The target is 4-hydroxybenzoyl-CoA thioesterase from Pseudomonadota.

Target sequence: MHVQWVGRVKKLAEVSVSAEVAFHDVDSLGIVWHGHYYKYFELARTALYRSRGFDIQDMHDMGYIFPVIESQCRYVQPLKYGQTFTVSARFKAWDRYIHVAYTITDVKTKQRCAYGYTKQAACLPDATMLLEIPESVIHALQS

Starting nanobody, numbered sequentially along the chain: EVQLVESGGGLVQAGGSLRLSCVASGITVSGRSMAWYRQPPGNERDWVATIYGTEPIYADSVKGRFTVSRDNAKNTLYLQMNSLEPEDTATYYCWDYKAKIWGQGTLVTVSS

Here is the predicted structure of the unmutated complex.
């Protein structure tokens, strides 16, 4: 019998990291190229997973891989060279996918610059996609 | 048998400092992913900090005030708590992610 965890994650599963816009991230318009925002999300996601005591390699050791199957970023205010920002990551759900939400915030102004999400499916090493996240993974995330 | 034993809690005035210890047996703390949690009176356990391998990660509420470290020779995980506030009052627990085991907890009371 499954216990499904519908749509909610405890507050303590949110993590933030800080970073500064590098020159090589800026495009010819003088702002961060939109694709680099997914790199920024990943910084926070890695910290979020590690705050639960494991990372992608630990998931692989459990017998699973977790490809991203959907991602979205909405751009509110552009990031510029030298700007310092925080990226927060929090779990939203882990029933069918590991759903992580992100917010990028300017350190000085505290204004939201971007937000978005990723969804990762659980797969066996042969790439067979599972219908839901394995309970062993859910228990590790809930720790 | 894996055991974690927390100590170092007590009564301290706001602005003060304490260092908590978590002595492990049955495991070697070196390189392990371990954490500190706290349970305020009448509330659920809240995550405080994790050390993932050698990398510490902190809850936003304790960043800059708390530091996780370990002494491999003593097989001990530490939580250094500075600039304590009454909101830090809780029973503090040590957790090992692999063994999925808690210690018994150590009470920290911060008076105003």
């Amino acid at each position: 019998m499954h216990v499904q965890w519908v749509g909610r994650v405890k507050k303590l599963a949110e993590v933030s990291v800080s970073a500064e816009v590098a020159f090589h991230d800026v495009d010819s318009l003088g702002i961060v190229w939109h694709g680099h925002y997914y790199k920024y999300f990943e910084l926070a996601r890695t910290a979020l997973y590690r705050s639960r005591g494991f990372d992608i390699q630990d998931m692989h050791d459990m017998g699973y891989i977790f490809p991203v199957i959907e991602s979205q970023c909405r751009y509110v205010q552009p990031l510029k060279y030298g700007q310092t920002f925080t990226v927060s990551a929090r779990f939203k759900a882990w029933d069918r996918y590991i759903h992580v939400a992100y917010t990028i915030t300017d350190v000085k102004t505290k204004q939201r610059c971007a937000y978005g999400y990723t969804k990762q499916a659980a797969c066996l090493p042969d790439a067979t996609m599972l219908l839901e996240i394995p309970e062993s993974v859910i228990h590790a995330l809930q720790s | 048998e894996v055991q974690l034993v927390e100590s170092g809690g007590g009564l301290v005035q706001a602005g003060g400092s304490l260092r908590l210890s978590c002595v492990a047996s049955g495991i070697t703390v070196s390189g392990r992913s371990m954490a500190w949690y706290r349970q305020p009176p009448g509330n659920e356990r809240d995550w405080v900090a994790t050390i993932y391998g050698t990398e510490p990660i902190y809850a936003d509420s304790v960043k800059g005030r708390f530091t996780v470290s370990r002494d491999n020779a003593k097989n001990t995980l530490y939580l250094q708590m500075n600039s304590l506030e009454p909101e830090d009052t809780a029973t503090y627990y040590c957790w090992d992610y692999k063994a999925k085991i808690w210690g018994q907890g150590t009470l920290v009371t911060v008076s105003s």

The structures and the effects of each substitution all come from computational prediction rather than measurement.

## Round 1: Tyr97→Phe

The nanobody's Tyr97, in CDR3, hydrogen-bonds to the backbone of the target's Ser51 and rests against its Arg52, Gly53 and Ser143. Tyr97→Phe keeps the ring and removes the hydroxyl.

Predicted binding is much stronger, and this variant becomes the current lead. Phe97 still lies against Arg52 and Gly53, but the hydrogen bond and the Ser143 contact are gone. Elsewhere, the nanobody's Lys63 gains a hydrogen bond to the target's Ser16, and its Tyr52 loses touch with the target's Phe54. Burying a hydroxyl means stripping water from it, and one plausible reading is that the hydrogen bond here does not repay that cost.

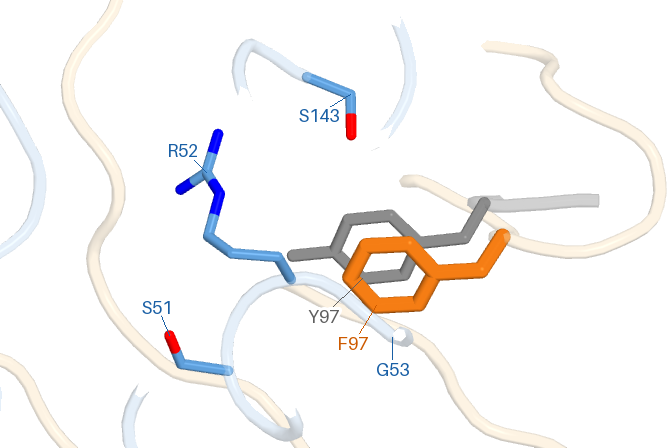
Tyr97→Phe beside the target's Ser51, Arg52, Gly53 and Ser143, with the old side chain in gray, the new one in orange and target residues in blue. Only one of the repeated predictions is pictured each time, with dashes for its possible hydrogen bonds; the discussion ignores those that don't recur across predictions.

## Round 2: Thr50→Ser/Tyr52→Ser

Thr50→Ser/Tyr52→Ser shrinks two CDR2 residues. Thr50 sits against the target's Ser51 and hydrogen-bonds to its backbone. Tyr52 lies across the target's Arg50, Gly53 and Asp55 and hydrogen-bonds to its Asp58.

The pair is predicted to be very harmful, and the nanobody can no longer be placed with confidence. Serine keeps a hydroxyl at each position, but it offers less surface and probably cannot reach Asp58 as tyrosine does. Either loss could be responsible.

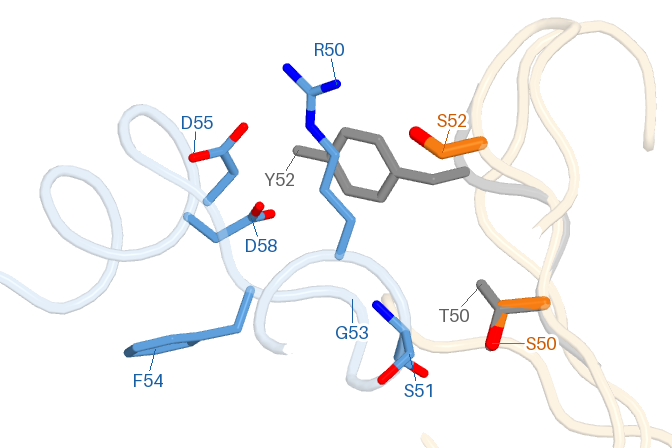
Thr50→Ser/Tyr52→Ser laid onto the earlier pose, near the target's Arg50, Ser51, Gly53 and Asp58.

## Round 3: Glu55→Asp

Glu55, also in CDR2, forms a salt bridge with the target's Arg50. Glu55→Asp keeps the negative charge on a side chain one carbon shorter.

The variant underperforms the current lead in silico by a wide margin. The salt bridge survives, but the nanobody shifts on the target. With the loop as it stands, the shorter side chain may reach Arg50 only at the expense of the fit elsewhere.

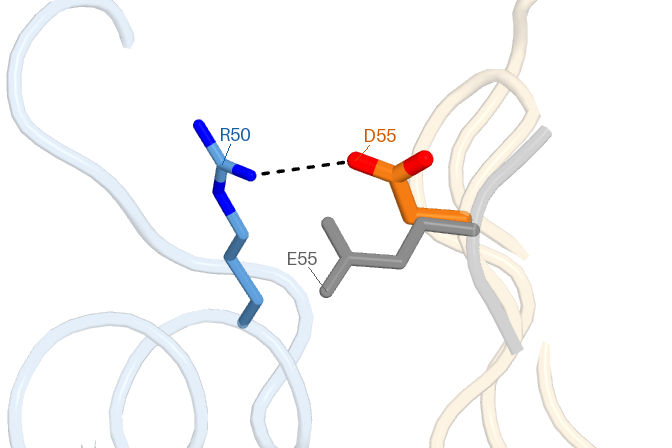
Glu55→Asp next to the target's Arg50.

## Round 4: Tyr52→Phe/Ile57→Phe

Tyr52→Phe/Ile57→Phe removes the hydroxyl from the tyrosine that bonds to the target's Asp58. It also puts a ring in place of Ile57, a CDR2 residue nestled against the target's helical Arg50 and Ser51.

The predicted effect is strongly negative, with no dependable binding pose. Phe52 cannot make the side-chain hydrogen bond to Asp58, and Phe57 may be too bulky to sit against the helix. The two effects cannot be separated here.

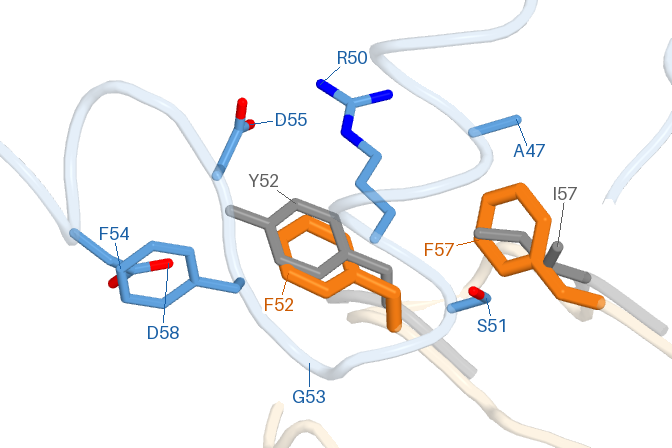
Tyr52→Phe/Ile57→Phe with the target's Arg50, Ser51, Gly53 and Asp58 among the residues drawn.

## Round 5: Tyr52→Phe/Ile57→Thr

Tyr52→Phe/Ile57→Thr again takes away the hydroxyl facing the target's Asp58. This time the isoleucine beside the target's Arg50 and Ser51 becomes smaller and more polar.

Predicted binding is far weaker, and the docking is again uncertain. The missing hydroxyl is common to this round and the previous one, which makes it a suspect. However, threonine also gives up some of isoleucine's hydrophobic surface, so position 57 could matter in both.

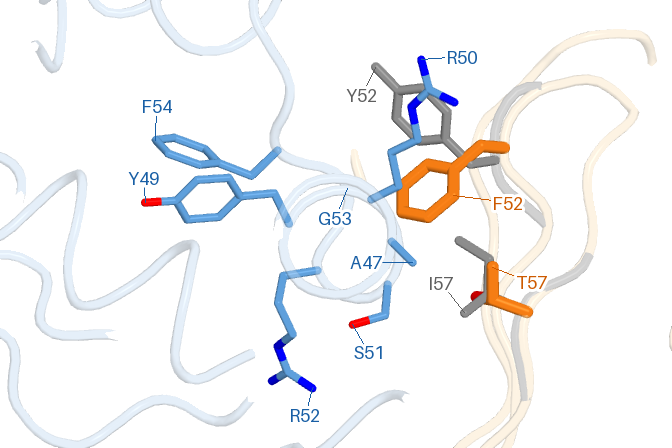
Tyr52→Phe/Ile57→Thr overlaid on the earlier pose, near the target's Ala47, Arg50, Ser51 and Gly53.

## Round 6: Thr54→Asp/Lys100→Ala

Thr54→Asp/Lys100→Ala changes one residue in CDR2 and one in CDR3. Neither original side chain makes a lasting contact with the target.

The combination is predicted to boost binding, and it becomes the current lead, with Phe97 retained. The new residues make no steady contact either, and the nanobody's Lys63 loses the hydrogen bond to the target's Ser16 that it gained in round 1. The contacts therefore do not explain the gain. Both substitutions make the nanobody more negative, which might suit a patch containing the target's Arg50 and Arg52, but neither is tested alone.

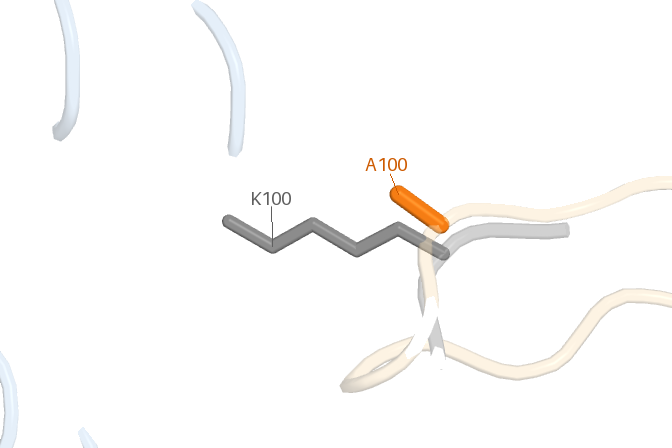
Lys100→Ala, with no target residue close enough to be drawn.

## Round 7: Tyr52→Asp/Ile57→Thr

Tyr52→Asp/Ile57→Thr puts a short acid in place of the ring that spans the target's Arg50, Gly53 and Asp55 and bonds to its Asp58. It also trims the isoleucine that touches the target's Arg50 and Ser51.

This is predicted to diminish binding sharply, and no reliable complex emerges. Although the target's Arg50 might attract an acid, its Asp55 and Asp58 would tend to repel one. Both substitutions also remove nonpolar surface, which probably adds to the loss.

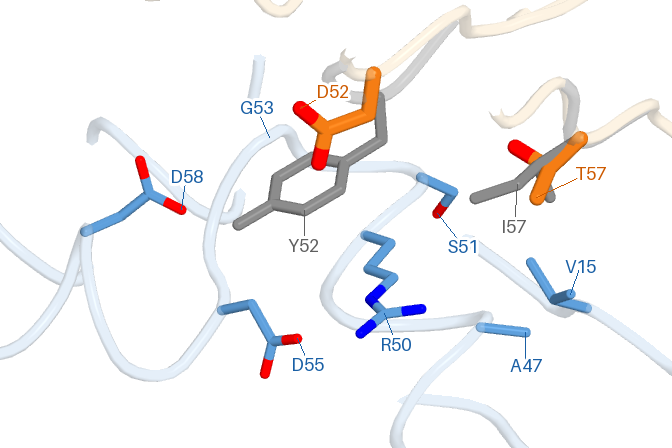
Tyr52→Asp/Ile57→Thr set onto the earlier pose, near the target's Arg50, Ser51, Asp55 and Asp58.

## Round 8: Thr50→Lys

Thr50→Lys puts a long, positive side chain where a compact threonine touches the target's Ser51 and hydrogen-bonds to its backbone.

On its own, this substitution is predicted to be severely harmful, leaving the nanobody's position unresolved. Threonine seems to fit a tight space against the target's helix. Lysine would probably crowd that space while bringing a like charge toward the target's Arg50 and Arg52.

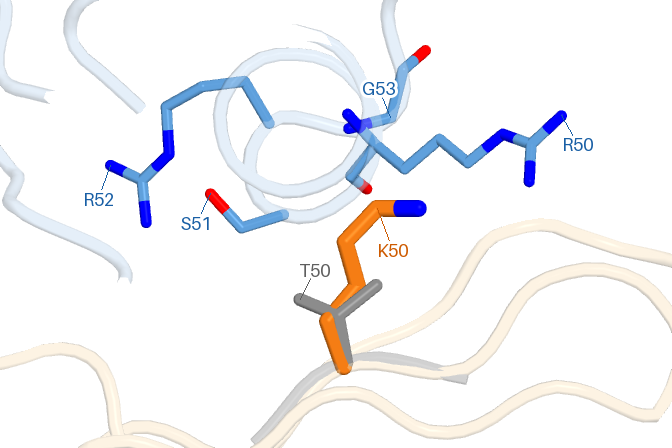
Thr50→Lys superimposed on the earlier pose, beside the target's Arg50, Ser51, Arg52 and Gly53.

## Round 9: Glu55→Thr/Phe97→Tyr

Glu55→Thr/Phe97→Tyr removes the acid paired with the target's Arg50 and restores the hydroxyl to the ring lying against its Arg52 and Gly53.

In silico, the variant greatly underperforms the current lead. Thr55 only grazes Arg50. Tyr97 recovers its hydrogen bond to the target's Ser51 backbone and its contact with Ser143, and the nanobody's Lys63 regains a bond to the target's Ser16. These additions evidently do not compensate. The lost salt bridge and the reversal of round 1 may both contribute.

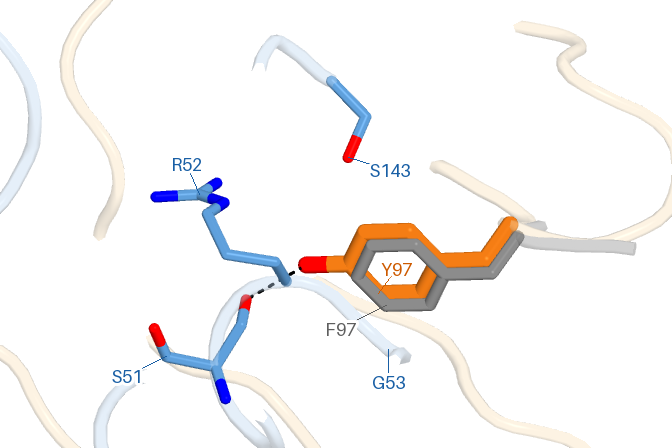
Phe97→Tyr, shown with the target's Ser51, Arg52, Gly53 and Ser143.

## Round 10: Thr50→Lys/Tyr52→Asp

Thr50→Lys/Tyr52→Asp places opposite charges at two CDR2 positions. In the current lead, Thr50 bonds to the target's Ser51 backbone and Tyr52 to its Asp58.

The predicted effect is heavily negative, and the complex has no trustworthy arrangement. Lys50 alone is enough for such a result in round 8, so this says little about Asp52, except that a nearby acid does not rescue the lysine.

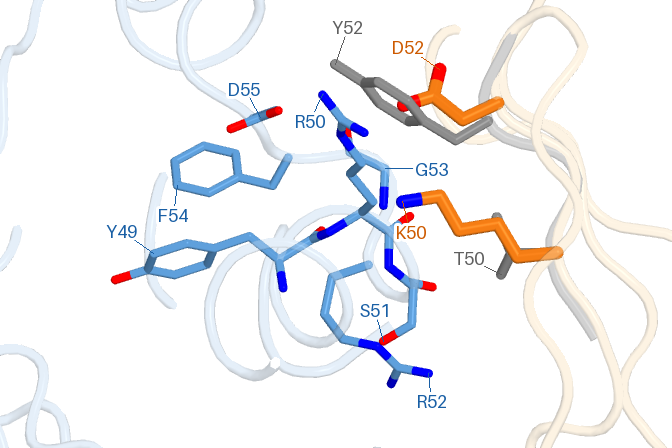
Thr50→Lys/Tyr52→Asp placed on the earlier pose, near the target's Arg50, Ser51, Gly53 and Asp55.

## Round 11: Glu55→Asp/Phe97→Tyr

Glu55→Asp/Phe97→Tyr shortens the acid that bridges to the target's Arg50 and adds a hydroxyl to the ring beside its Arg52 and Gly53.

Predicted binding is much weaker than for the current lead. The nanobody's Asp55 keeps the salt bridge, Tyr97 again reaches the target's Ser51 backbone and Ser143, and Tyr52 picks up the target's Phe54. The contacts alone would not suggest a loss. Still, rounds 1 and 3 show each of these residues to be the less favored option in a single comparison, so both may play a part.

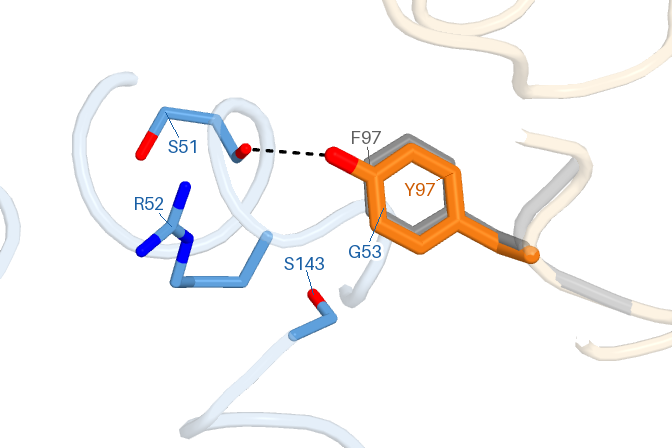
Phe97→Tyr in this variant, among the target's Ser51, Arg52, Gly53 and Ser143.

## Round 12: Thr50→Tyr/Tyr52→Gln

Thr50→Tyr/Tyr52→Gln introduces a ring at the small site touching the target's Ser51. It also swaps the ring over the target's Arg50, Gly53 and Asp55 for a flexible amide.

The pair is predicted to diminish binding greatly, and the nanobody finds no convincing placement. Tyrosine is probably too large for position 50. Glutamine can form hydrogen bonds, but it lacks the flat face that seems to suit the exposed backbone around Gly53.

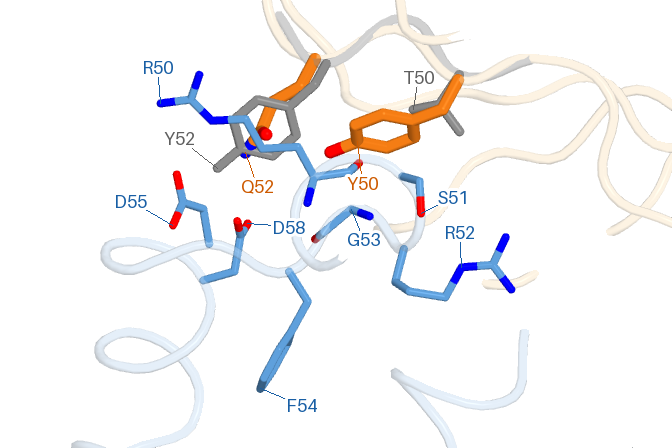
Thr50→Tyr/Tyr52→Gln laid onto the earlier pose, near the target's Arg50, Ser51, Gly53 and Asp58.

## Round 13: Ile57→Asp

Ile57→Asp puts a negative charge in place of the hydrophobic side chain resting against the target's Arg50 and Ser51.

The substitution is predicted to be very harmful, and the pose becomes uncertain. Being near an arginine does not guarantee a good site for an acid. Isoleucine probably covers nonpolar surface on the helix, where a carboxylate would lose its water without finding a well-placed partner.

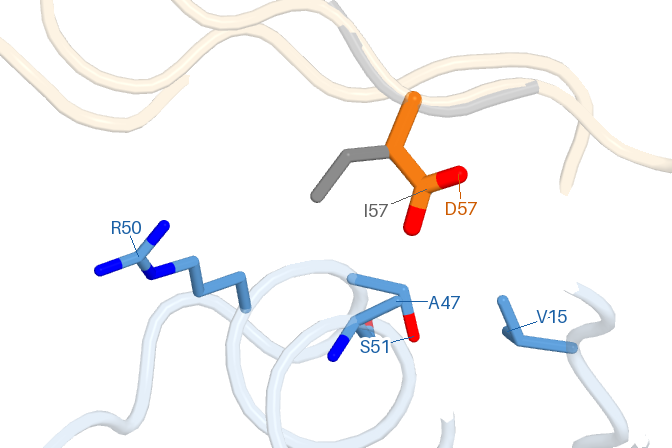
Ile57→Asp overlaid on the earlier pose, with the target's Val15, Ala47, Arg50 and Ser51.

## Round 14: Glu55→Asp/Pro56→Leu

Glu55→Asp/Pro56→Leu shortens the salt-bridge partner of the target's Arg50 and replaces the neighboring CDR2 proline, which has no steady contact with the target.

This variant outperforms the current lead in silico and takes its place, carrying Phe97, Asp54 and Ala100 forward. The nanobody's Asp55 holds the salt bridge, while Leu56 makes no lasting contact. Tyr52 now presses against the target's Asp58 as well as hydrogen-bonding to it.

The contrast with rounds 3 and 11 suggests that the effect of Asp55 depends on its neighbors. Proline restricts the backbone, so removing it may let the loop position the shorter acid without disturbing the rest of the interface. Leu56 is not tested alone, so the gain belongs to the pair.

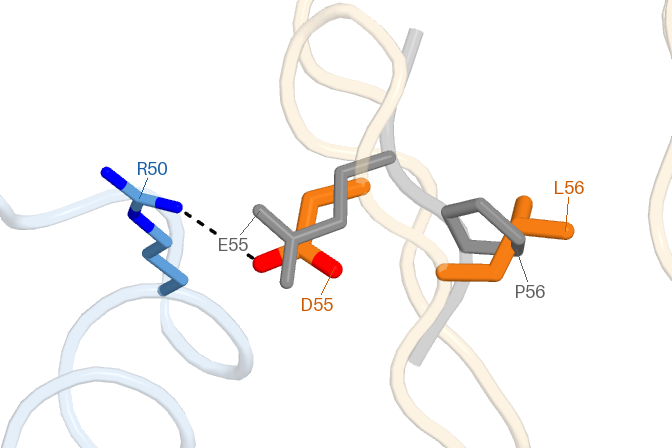
Glu55→Asp/Pro56→Leu, shown with the target's Arg50.

## Round 15: Asp55→Gln/Ile57→Glu

Asp55→Gln/Ile57→Glu moves a negative charge two places along CDR2. In the current lead, the nanobody's Asp55 pairs with the target's Arg50, and Ile57 now sits against the target's Val15 and Arg50.

Predicted binding is far weaker, with no well-defined pose. Glutamine cannot form a salt bridge, and glutamate brings charge to a site that appears to prefer a hydrophobic group, as in round 13. Either change could account for the drop.

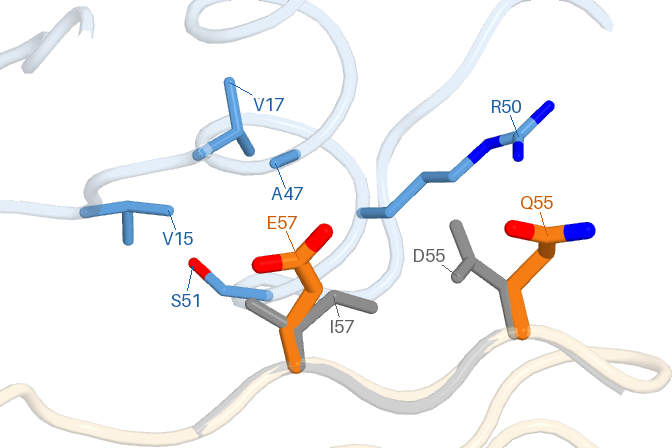
Asp55→Gln/Ile57→Glu set onto the earlier pose, near the target's Val15, Arg50 and Ser51.

## Round 16: Thr50→Arg/Tyr52→Trp

Thr50→Arg/Tyr52→Trp enlarges both the threonine bonded to the target's Ser51 backbone and the tyrosine that contacts its Arg50, Gly53, Asp55 and Asp58.

The predicted effect is strongly negative, and the nanobody cannot be docked with confidence. Arginine probably meets the same problems of size and charge as lysine at position 50. Tryptophan stays aromatic but lacks the hydroxyl that reaches Asp58, though its own effect is not isolated.

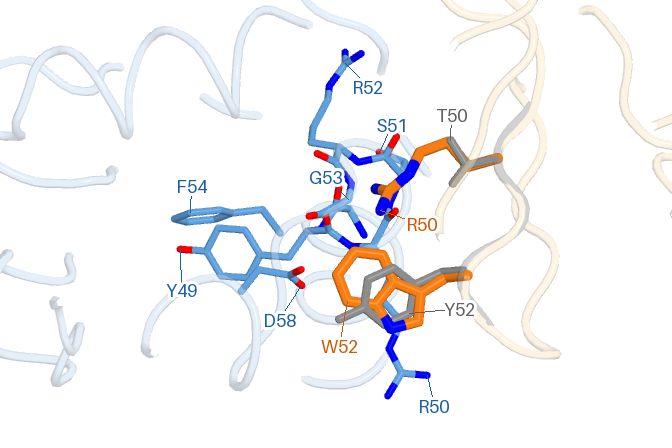
Thr50→Arg/Tyr52→Trp superimposed on the earlier pose, near the target's Arg50, Ser51, Gly53 and Asp58.

## What the predictions favor

The best design is the one from round 14, carrying Thr54→Asp/Glu55→Asp/Pro56→Leu/Tyr97→Phe/Lys100→Ala. Its predicted binding is much stronger than that of the starting nanobody, and its interface is modelled with confidence.

Final sequence: EVQLVESGGGLVQAGGSLRLSCVASGITVSGRSMAWYRQPPGNERDWVATIYGDDLIYADSVKGRFTVSRDNAKNTLYLQMNSLEPEDTATYYCWDFKAAIWGQGTLVTVSS

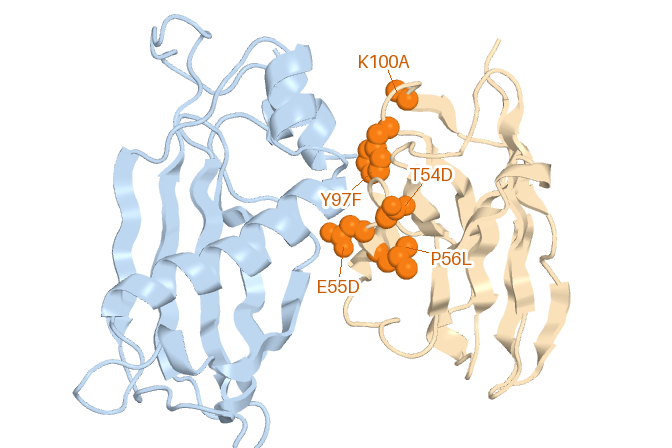
The whole final complex, with the target in pale blue, the nanobody in pale orange and the side chains that differ from the start as orange spheres.

The interface centers on the target's stretch from Arg50 to Asp58, where a helix gives way to a loop. In CDR2, the predictions favor a compact threonine at position 50 to bond to the target's Ser51 backbone, and a hydrophobic isoleucine at 57 against its Val15 and Arg50. At 52 they favor tyrosine, with its ring over the target's Gly53 and its hydroxyl toward Asp58, although this position is only ever changed alongside another. Position 55 does best with an acid facing the target's Arg50: glutamate when proline follows it, or aspartate when paired with Leu56.

In CDR3, the predictions prefer phenylalanine to tyrosine at 97, where the final design touches the target's Arg52, Gly53 and Ser143. Asp54 and Ala100 are favored together without making steady contacts. Several residues that are never varied complete the interface. The nanobody's Trp47 lies against the target's Val15 and Ser51, its Asp60 and Lys63 hydrogen-bond to Ser16, and its Tyr37 and Trp95 meet Ser143.

The predictions argue against long, bulky or positive side chains at the nanobody's position 50, acids at 57, and combinations that give up Tyr52 or the negative charge at 55. They also caution against adding a polar group just to gain a hydrogen bond, since the plain ring at 97 does better without one.